Designing a minibinder against a Veillonellaceae NUDIX hydrolase

A tryptophan on one of the target's helices is the landmark of this site. Beside it lies a largely hydrophobic stretch of strands, with an arginine-bearing loop at the far edge. The target is a NUDIX family hydrolase from Veillonellaceae, and the binder is an 82-residue helical protein. All structures and outcomes here are computed by a model, not measured.

Target sequence: MVQAGDTTIDLSVKAMIFFEGKLLLLQKNDGEKVHHWEFPGGGLRRGENFLAALKREVAEETGLHINVDGIAGTWQYKKRNGQLLNGLIFMATTDKNDVCVSREHLTYAWVKPGELYRYPIHRSLHYALEQMKTWKAETADLLKIFVTAPHEVANE

Starting binder: SKLIEKALKKALSESDLKNILKYNKKHGKKLDKDYIENISEVLQMLADKAVKAYESGDYDSALRNIGISIRVIKIFLGFDFQ

Computed backbone of the complex, before any changes:
């Protein structure tokens, strides 16, 4: 594994990986008394695009091969030093559920989405999860705007 | 346009927007070619998904991808400095 020690691009990826309707969570190995759970992912390396970074991080952290289905949302994390990390959360699927966690994580779990509340999810993901819960309301507002707009945007 | 701007204000809180804009302005010299190209690729992916969903009549999916696109532009590029 070759990584520039100065990943100066402040971009990151996370994957919501599904297998048979269950979502993959990894339990952080962070030396704290409460080990929070997160989605697989990490930062982009210089010269790396989002999909390459996503597939690399997932393979390194889980051993899984994924098919990326789309983008679920954005997320942000302000580090203790004030640095802001901008990220994307992708929807993905995998053909098998054999997870081999890296040393960065203690264990894993395949969790029904309705049971996520049972897990102490890392705070960096709370905004993104709330955004996904309110997605339908935001969509309805945007649809109303475009549906009632004048015809000047027609014929493309 | 004013309609898109209105939708963006609903997508982000004032506090979140101020923090994002301050950060990106501070790192505007770091919005290099790799960063911009990566954001452009994501916006193209979202646009392609939105068009396909619209053409198939799945308007909820089309709007979801458009909404995410607006957030990406605002958050990652700091474009809305009006």
């Amino acid at each position: 594994m070759v990584q520039a020690g100065d990943t100066t691009i402040d971009l990151s990826v996370k994957a919501m990986i599904f297998f048979e309707g269950k979502l993959l969570l990894l339990q952080k190995n962070d030396g704290e008394k409460v080990h929070h759970w997160e989605f697989p992912g990490g930062g982009l390396r210089r010269g790396e695009n989002f999909l390459a970074a996503l597939k690399r991080e997932v393979a390194e952290e889980t051993g899984l091969h994924i098919n990326v289905d789309g983008i679920a949302g954005t997320w942000q994390y302000k580090k203790r030093n004030g640095q802001l990390l901008n990220g994307l959360i992708f929807m993905a699927t995998t053909d098998k559920n054999d997870v081999c966690v890296s040393r960065e994580h203690l264990t894993y779990a395949w969790v029904k989405p309705g049971e996520l509340y049972r897990y102490p999810i890392h705070r960096s993901l709370h905004y993104a999860l709330e955004q996904m819960k309110t997605w339908k309301a935001e969509t309805a507002d945007l649809l109303k705007i475009f549906v009632t707009a004048p015809h000047e945007v027609a014929n493309e | 346009s004013k309609l898109i701007e209105k939708a963006l204000k609903k997508a982000l809180s004032e506090s979140d927007l101020k923090n994002i804009l301050k950060y990106n302005k501070k790192h505007g010299k770091k919005l290099d070619k790799d960063y911009i190209e990566n954001i452009s690729e994501v916006l193209q992916m979202l646009a392609d998904k939105a068009v396909k969903a619209y053409e198939s009549g799945d308007y909820d999916s089309a709007l979801r991808n458009i909404g995410i696109s607006i957030r990406v532009i605002k958050i990652f590029l700091g474009f809305d400095f009006q």

The starting design, which is the first lead, binds in the model mainly through helices 3 and 4. Helix 3 runs from target R46 past L11 and F50 to I71, while helix 4 lies between target W135 and the strands carrying T74 and N86. Each variant is built on the current lead and compared with it, and all mutations are in the binder.

M45→L + R64→K + N65→Y + I75→E gives a large predicted loss. The model cannot place this variant reliably, so only the old contacts offer clues: M45 meets target L51, R64 target W135, and I75 target Q76. Putting a charge on the hydrophobic position 75 may be costly, but it is not tested alone.

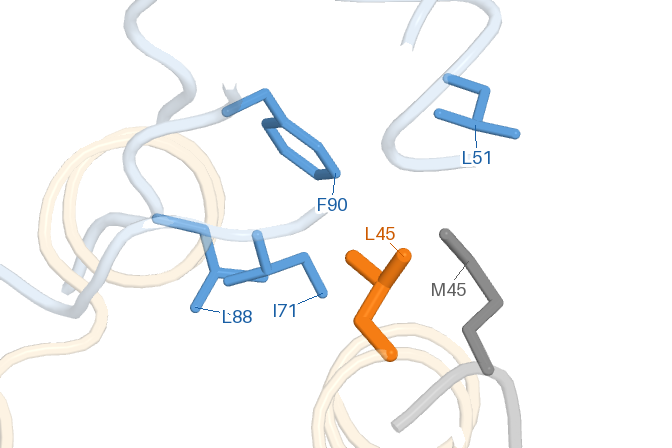
M45→L laid onto the earlier pose near target L51, I71, L88 and F90, with the old side chain gray, the new one orange and target residues blue. Each close-up shows one of several predicted models, with close polar atoms joined by dashes; the text goes by what most predictions agree on, which may be fewer bonds.

With Y35→F + K49→Q + D60→N + R71→K, the predicted loss is large and no dependable pose emerges. Phenylalanine lacks the hydroxyl that likely bonds Y35 to target N86. Lysine keeps the charge of R71 but may struggle to both hydrogen-bond target Q131 and pair with target E138, as the broader arginine tip does.

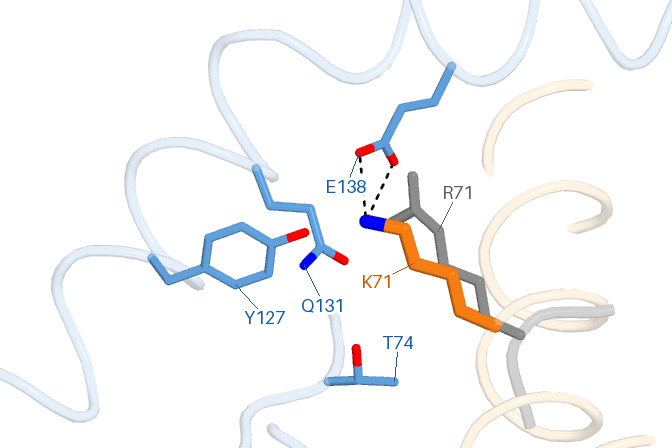
R71→K near target T74, Q131 and E138.

L12→F + Y35→N + I39→F + I68→S comes out as a large predicted loss, with the binder's position uncertain. Y35 and I39 normally cover target L11, and I68 touches target I71 and W135. Small polar residues at 35 and 68 probably leave these surfaces poorly covered.

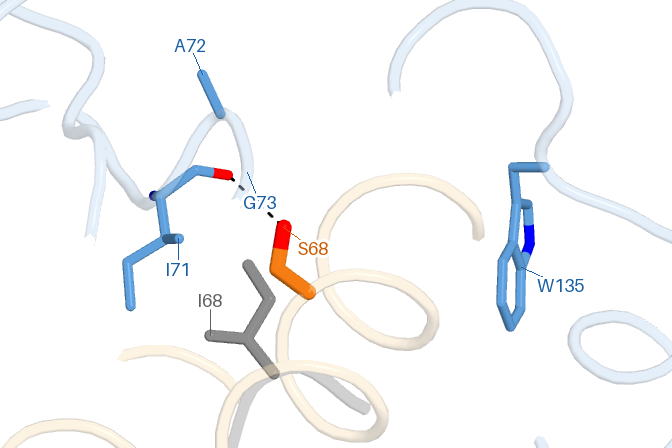
I68→S near target I71, A72, G73 and W135.

A large predicted loss follows K49→F + I68→L + I70→T + R71→I. The binder shifts, and its new I71 leans on target W135 in place of the arginine's polar links to target Q131 and E138. F49 gives up a hydrogen bond to the target D69 backbone, L68 leaves target I71, and Y35 loses its bond to target N86. The new nonpolar contacts apparently do not make up for this.

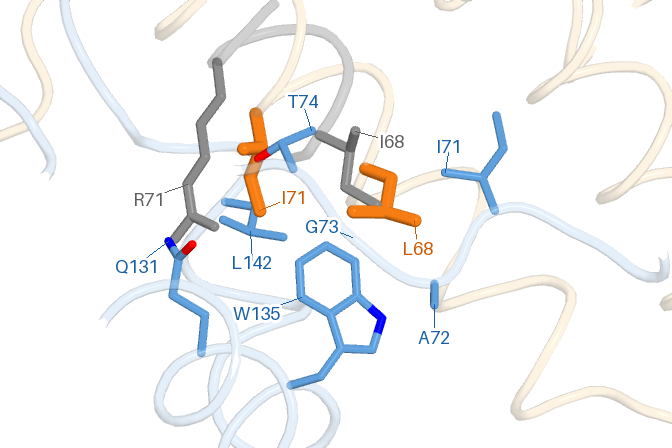
R71→I and I68→L near target I71, T74, Q131 and W135.

For L12→I + R64→F + I73→Y, the prediction is a large loss, without a trustworthy pose. Of these residues only R64 has a steady partner, target W135. The contacts do not explain the result, though the other mutations could disturb the binder's own fold.

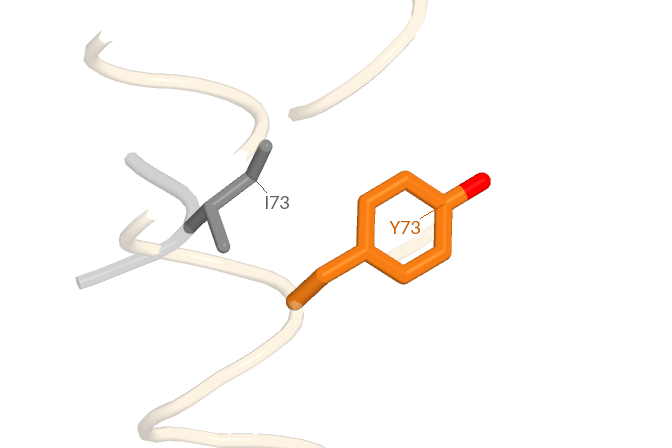
I73→Y laid onto the earlier pose, with no target residue close enough to draw.

E41→Y + L46→V + L63→F produces a large predicted loss. In a shifted pose, Y41 meets target L51 while M45 loses it, the shorter V46 only grazes target I71, and F63 keeps target T139 and L143 but leaves L142. R71 also drops its hydrogen bond to target Q131, so the size changes seem to unsettle both helices.

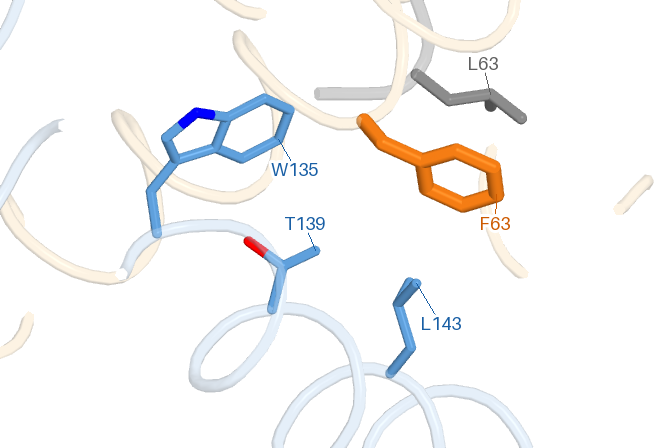
L63→F near target W135, T139 and L143, with the old binder laid onto the new pose.

L3→E + D34→E + V42→A + R64→K gives a clear predicted gain and becomes the current lead. E34 keeps the salt bridge to target R46 and the bond to the target G47 backbone, and its longer chain now lies against that arginine too. A42 keeps target F50 but releases L88, K64 stays on target W135, and E3 has no steady partner. The pose shifts, bringing M45 onto target I71 and F90 and taking I68 off target W135. No single mutation can be credited.

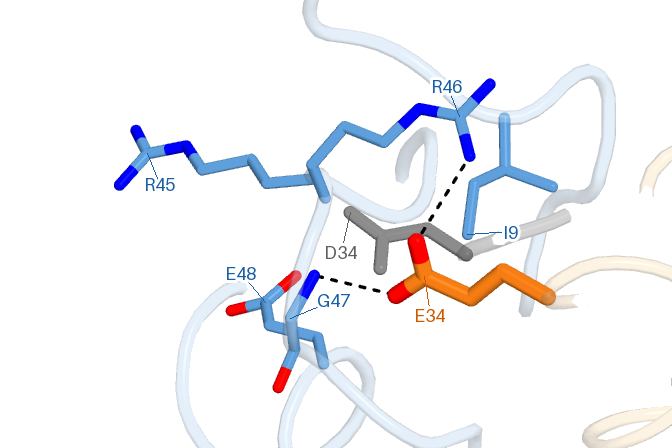
D34→E near target I9, R46 and G47.

Y35→M + E41→D + L63→I + F76→W leads to a large predicted loss. M35 still covers target L11 but has no hydrogen bond to N86, and the shorter D41 no longer reaches target N49. As the binder shifts, W76 keeps target L11 and N86 but loses T74, G87 and L88, which suggests that tryptophan is too bulky for the space phenylalanine fills.

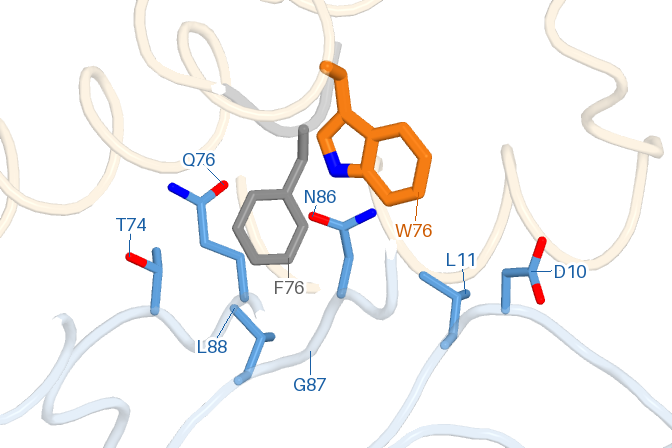
F76→W near target L11, T74, N86, G87 and L88.

A clear predicted gain comes with E14→L + A42→L + I75→V, and all three are carried forward. Where the glutamate had no steady partner, L14 meets target F146, a natural match for leucine. More of helix 1 joins in, with E3 on target L143, A7 on target F146 and K10 bonding to the target A149 backbone. L42 regains target L88, and V75 keeps target Q76. The added surface plausibly outweighs the contacts lost by E41, M45 and K49.

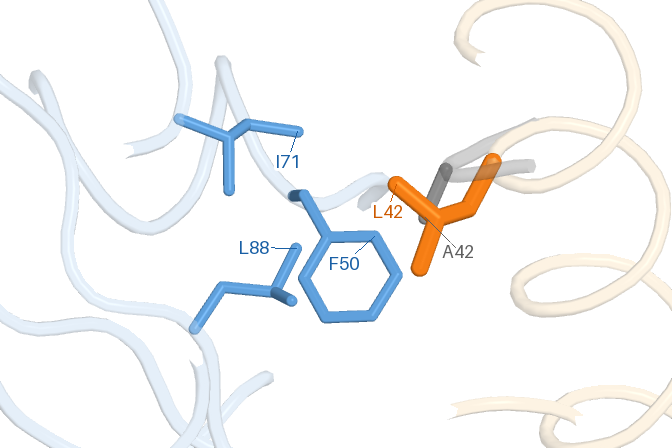
A42→L near target F50, I71 and L88.

A11→L + K18→E + L42→A + Y59→E registers a clear predicted gain and takes over as the current lead. Binder L11 rests against target F146, which alanine only brushed, while N19 and Y23 pick up target V153 and E152. Neither E18 nor E59 has a steady partner. A42 gives up target L88 again, and since gains accompany both alanine and leucine here, that contact looks optional.

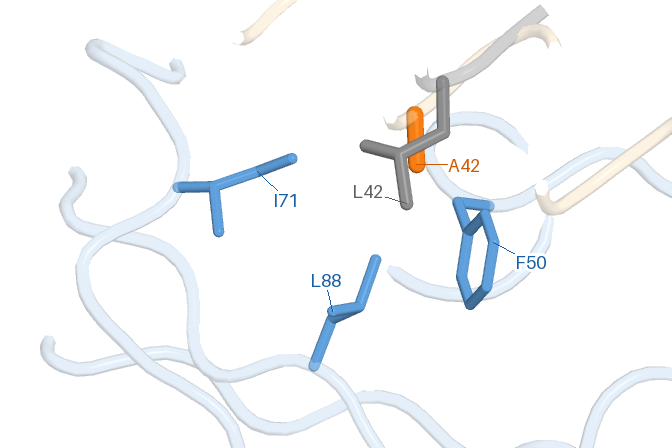
L42→A near target F50, I71 and L88.

The result for E3→L + K6→I + K33→D + I39→V is a large predicted loss, and the model settles on no reliable arrangement. In the lead, K6 hydrogen-bonds to the target V147 backbone, which an isoleucine side chain cannot do. Shortening I39 may also loosen its fit between target L11 and F50.

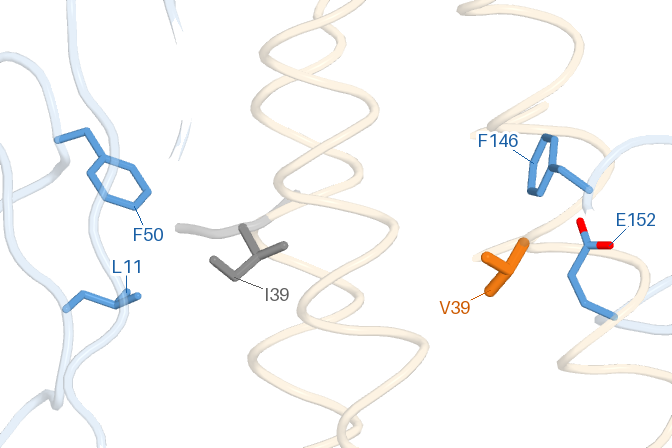
I39→V laid onto the earlier pose near target L11 and F50.

E3→L + V72→I + F76→M brings a large predicted loss, with no credible pose. V72 only skims target T74 and L88, whereas F76 nestles among target L11, T74 and N86 to L88. Trading that flat ring for a flexible chain is a likely cause.

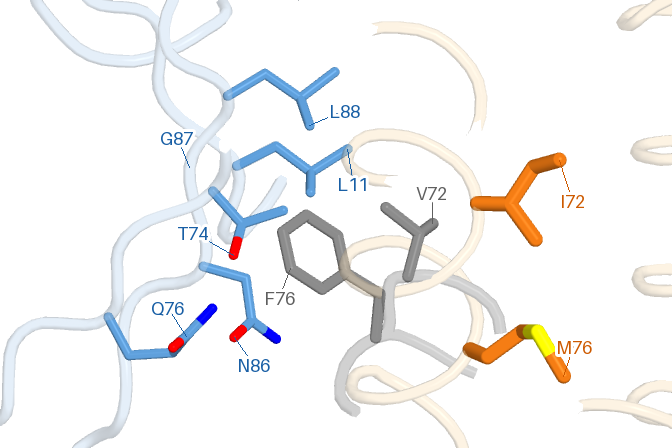
F76→M and V72→I laid onto the earlier pose near target L11, T74, N86 and L88.

K49→S + K64→F + Q82→S leaves predicted binding about the same, so the lead stays. S49 loses the bond to the target D69 backbone, while F64 keeps target W135 and adds A72. These effects may cancel or both be small. Either way, phenylalanine is tolerated here, so it is unlikely to be the sole reason the earlier R64→F variant fell back.

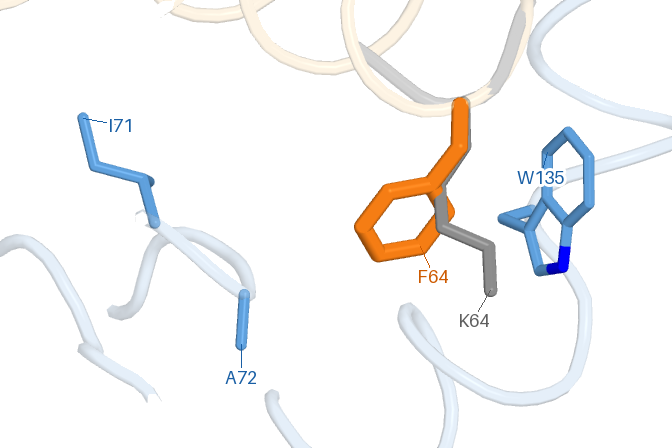
K64→F near target I71, A72 and W135.

There is no real predicted change with E3→L + L14→Y + D32→E, and it is not adopted. L3 touches target L143 and V147 just as glutamate does, and E32 keeps the salt bridge to target R46. Y14 holds target F146, reaches H151 and V153, and bonds to the E152 backbone, but A7 and N38 lose contacts. This points away from E3→L as the main cause of the earlier losses that included it.

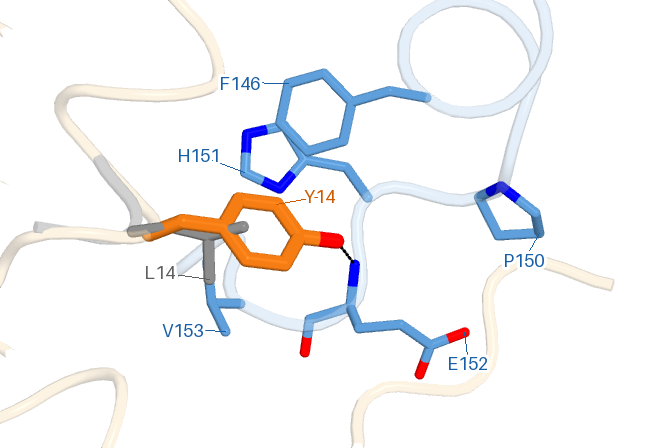
L14→Y near target F146, H151, E152 and V153.

E3→L + L11→G + L14→Y + N24→L shows a large predicted loss and cannot be placed with confidence. The mutations at 3 and 14 have just been tolerated, so suspicion falls on the other two. Glycine removes a side chain from target F146 and tends to destabilize helices, while N24 has no steady target contact to lose.

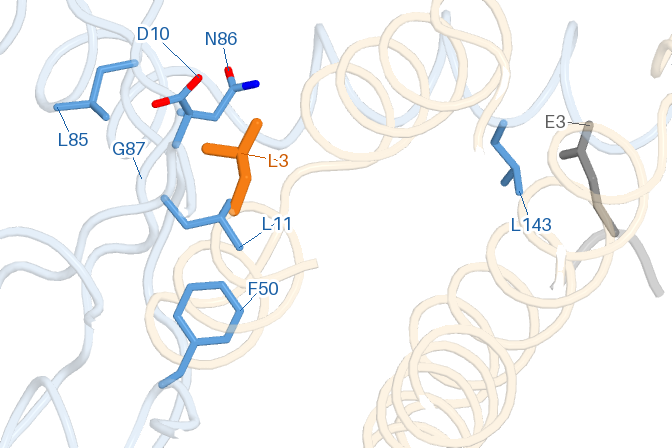
E3→L laid onto the earlier pose, with target L11, F50, N86 and L143 drawn.

With E3→L + L14→E + E34→D + I70→Y comes a large predicted loss and an unresolved pose. Positions 14 and 34 revert to residues that docked in the starting design. Still, L14 and I70 both touch target F146 in the lead, so a charge at one and a bulky ring at the other could together spoil that patch.

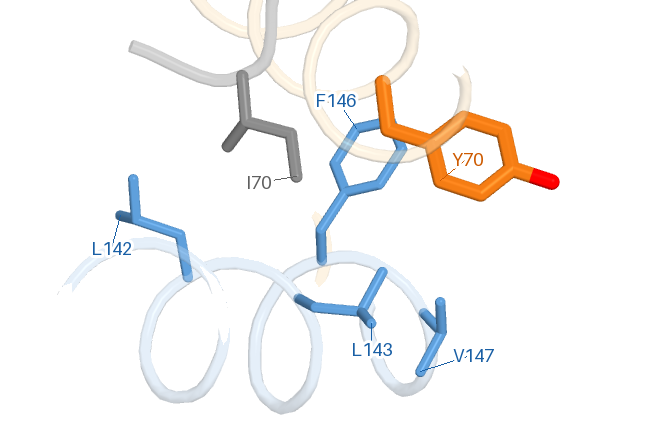
I70→Y laid onto the earlier pose near target L142, L143 and F146.

N19→Q + E34→K + E41→H + L46→V gives a clear but moderate predicted loss. K34 loses its hold on target I9, R46 and G47, and the neighboring D32 loses its salt bridge too, consistent with repulsion between lysine and the target's arginine. Q19 only grazes target V153, while V46 still meets target I71.

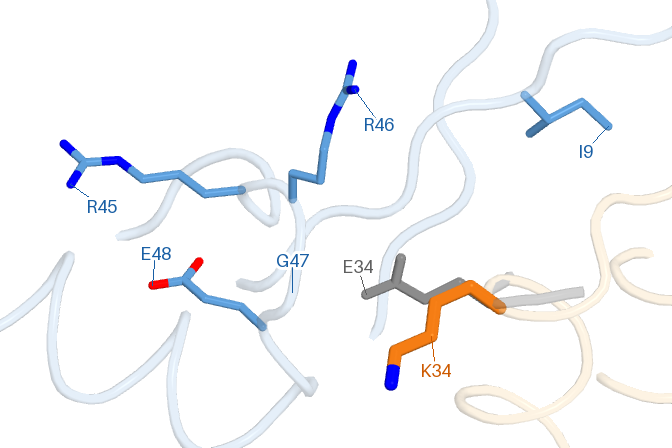
E34→K near target I9, R46 and G47.

L46→F + L63→F + F76→N ends in a large predicted loss. F46 keeps target I71, and F63 spreads along the target helix from W135 to L143. The small, polar N76, however, leaves target L11 and L88 and has only faint contact with the rest of its pocket. Extra aromatic contact elsewhere does not appear to compensate.

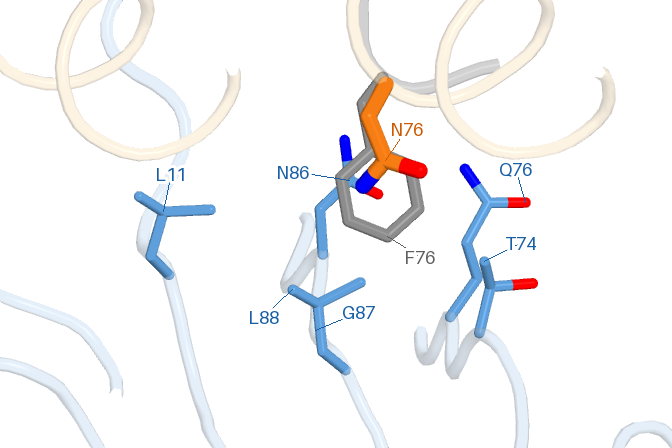
F76→N near target L11, T74, N86 and L88.

For E3→P + A7→D + E34→S + L46→F, the model predicts a large loss and offers no firm pose. Serine cannot form the salt bridge to target R46, aspartate puts a charge where A7 meets target F146, and proline may distort the start of helix 1. Any of these could contribute.

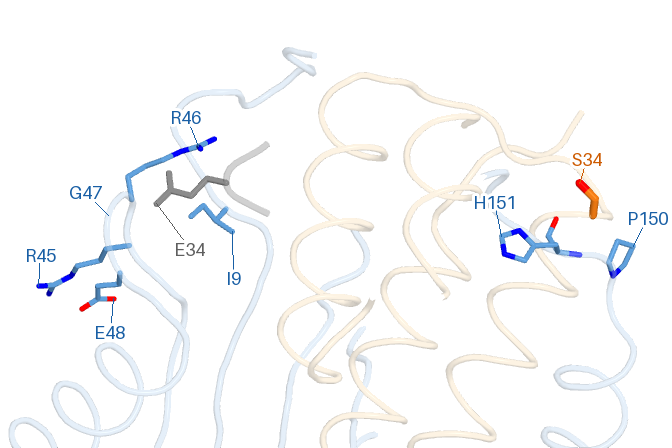
E34→S laid onto the earlier pose near target I9, R46 and G47.

The best design overall is the lead reached with A11→L + K18→E + L42→A + Y59→E. It has a confidently modelled interface and a large predicted gain over the start, from which it differs by L3→E + A11→L + E14→L + K18→E + D34→E + V42→A + Y59→E + R64→K + I75→V.

Final binder: SKEIEKALKKLLSLSDLENILKYNKKHGKKLDKEYIENISEALQMLADKAVKAYESGDEDSALKNIGISIRVIKVFLGFDFQ

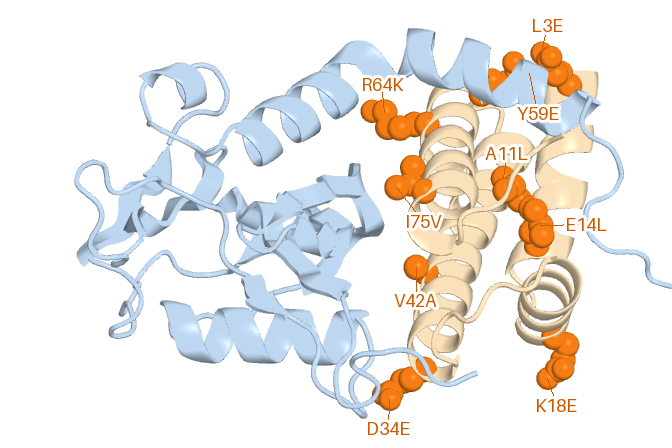
The whole final complex, with the target pale blue, the binder pale orange and side chains that differ from the start as orange spheres.

The predictions favor a hydrophobic center with well-placed polar partners around it, though every variant mixes mutations and each preference is an inference. In the center, keep binder F76 among target L11, T74 and L88, Y35 by target L11 and N86, and I39 between target L11 and F50. Aliphatic residues at binder 46, 63 and 68 suit the surface from target I71 to T139. At the edges, the model favors acids at binder 32 and 34 facing target R46, and arginine at binder 71 facing target Q131 and E138.

Target F146 offers a further patch, where the predictions favor leucine at binder 11 and leucine or tyrosine at 14, supported by A7 and I70. Binder positions 3, 42, 49 and 64 allow more freedom, even though 64 touches the landmark tryptophan. The changes to avoid are those that accompany predicted losses: replacing Y35, R71 or F76, losing the acid at 34, adding bulky rings at 46, 63 or 70, and putting glycine or an acid against target F146.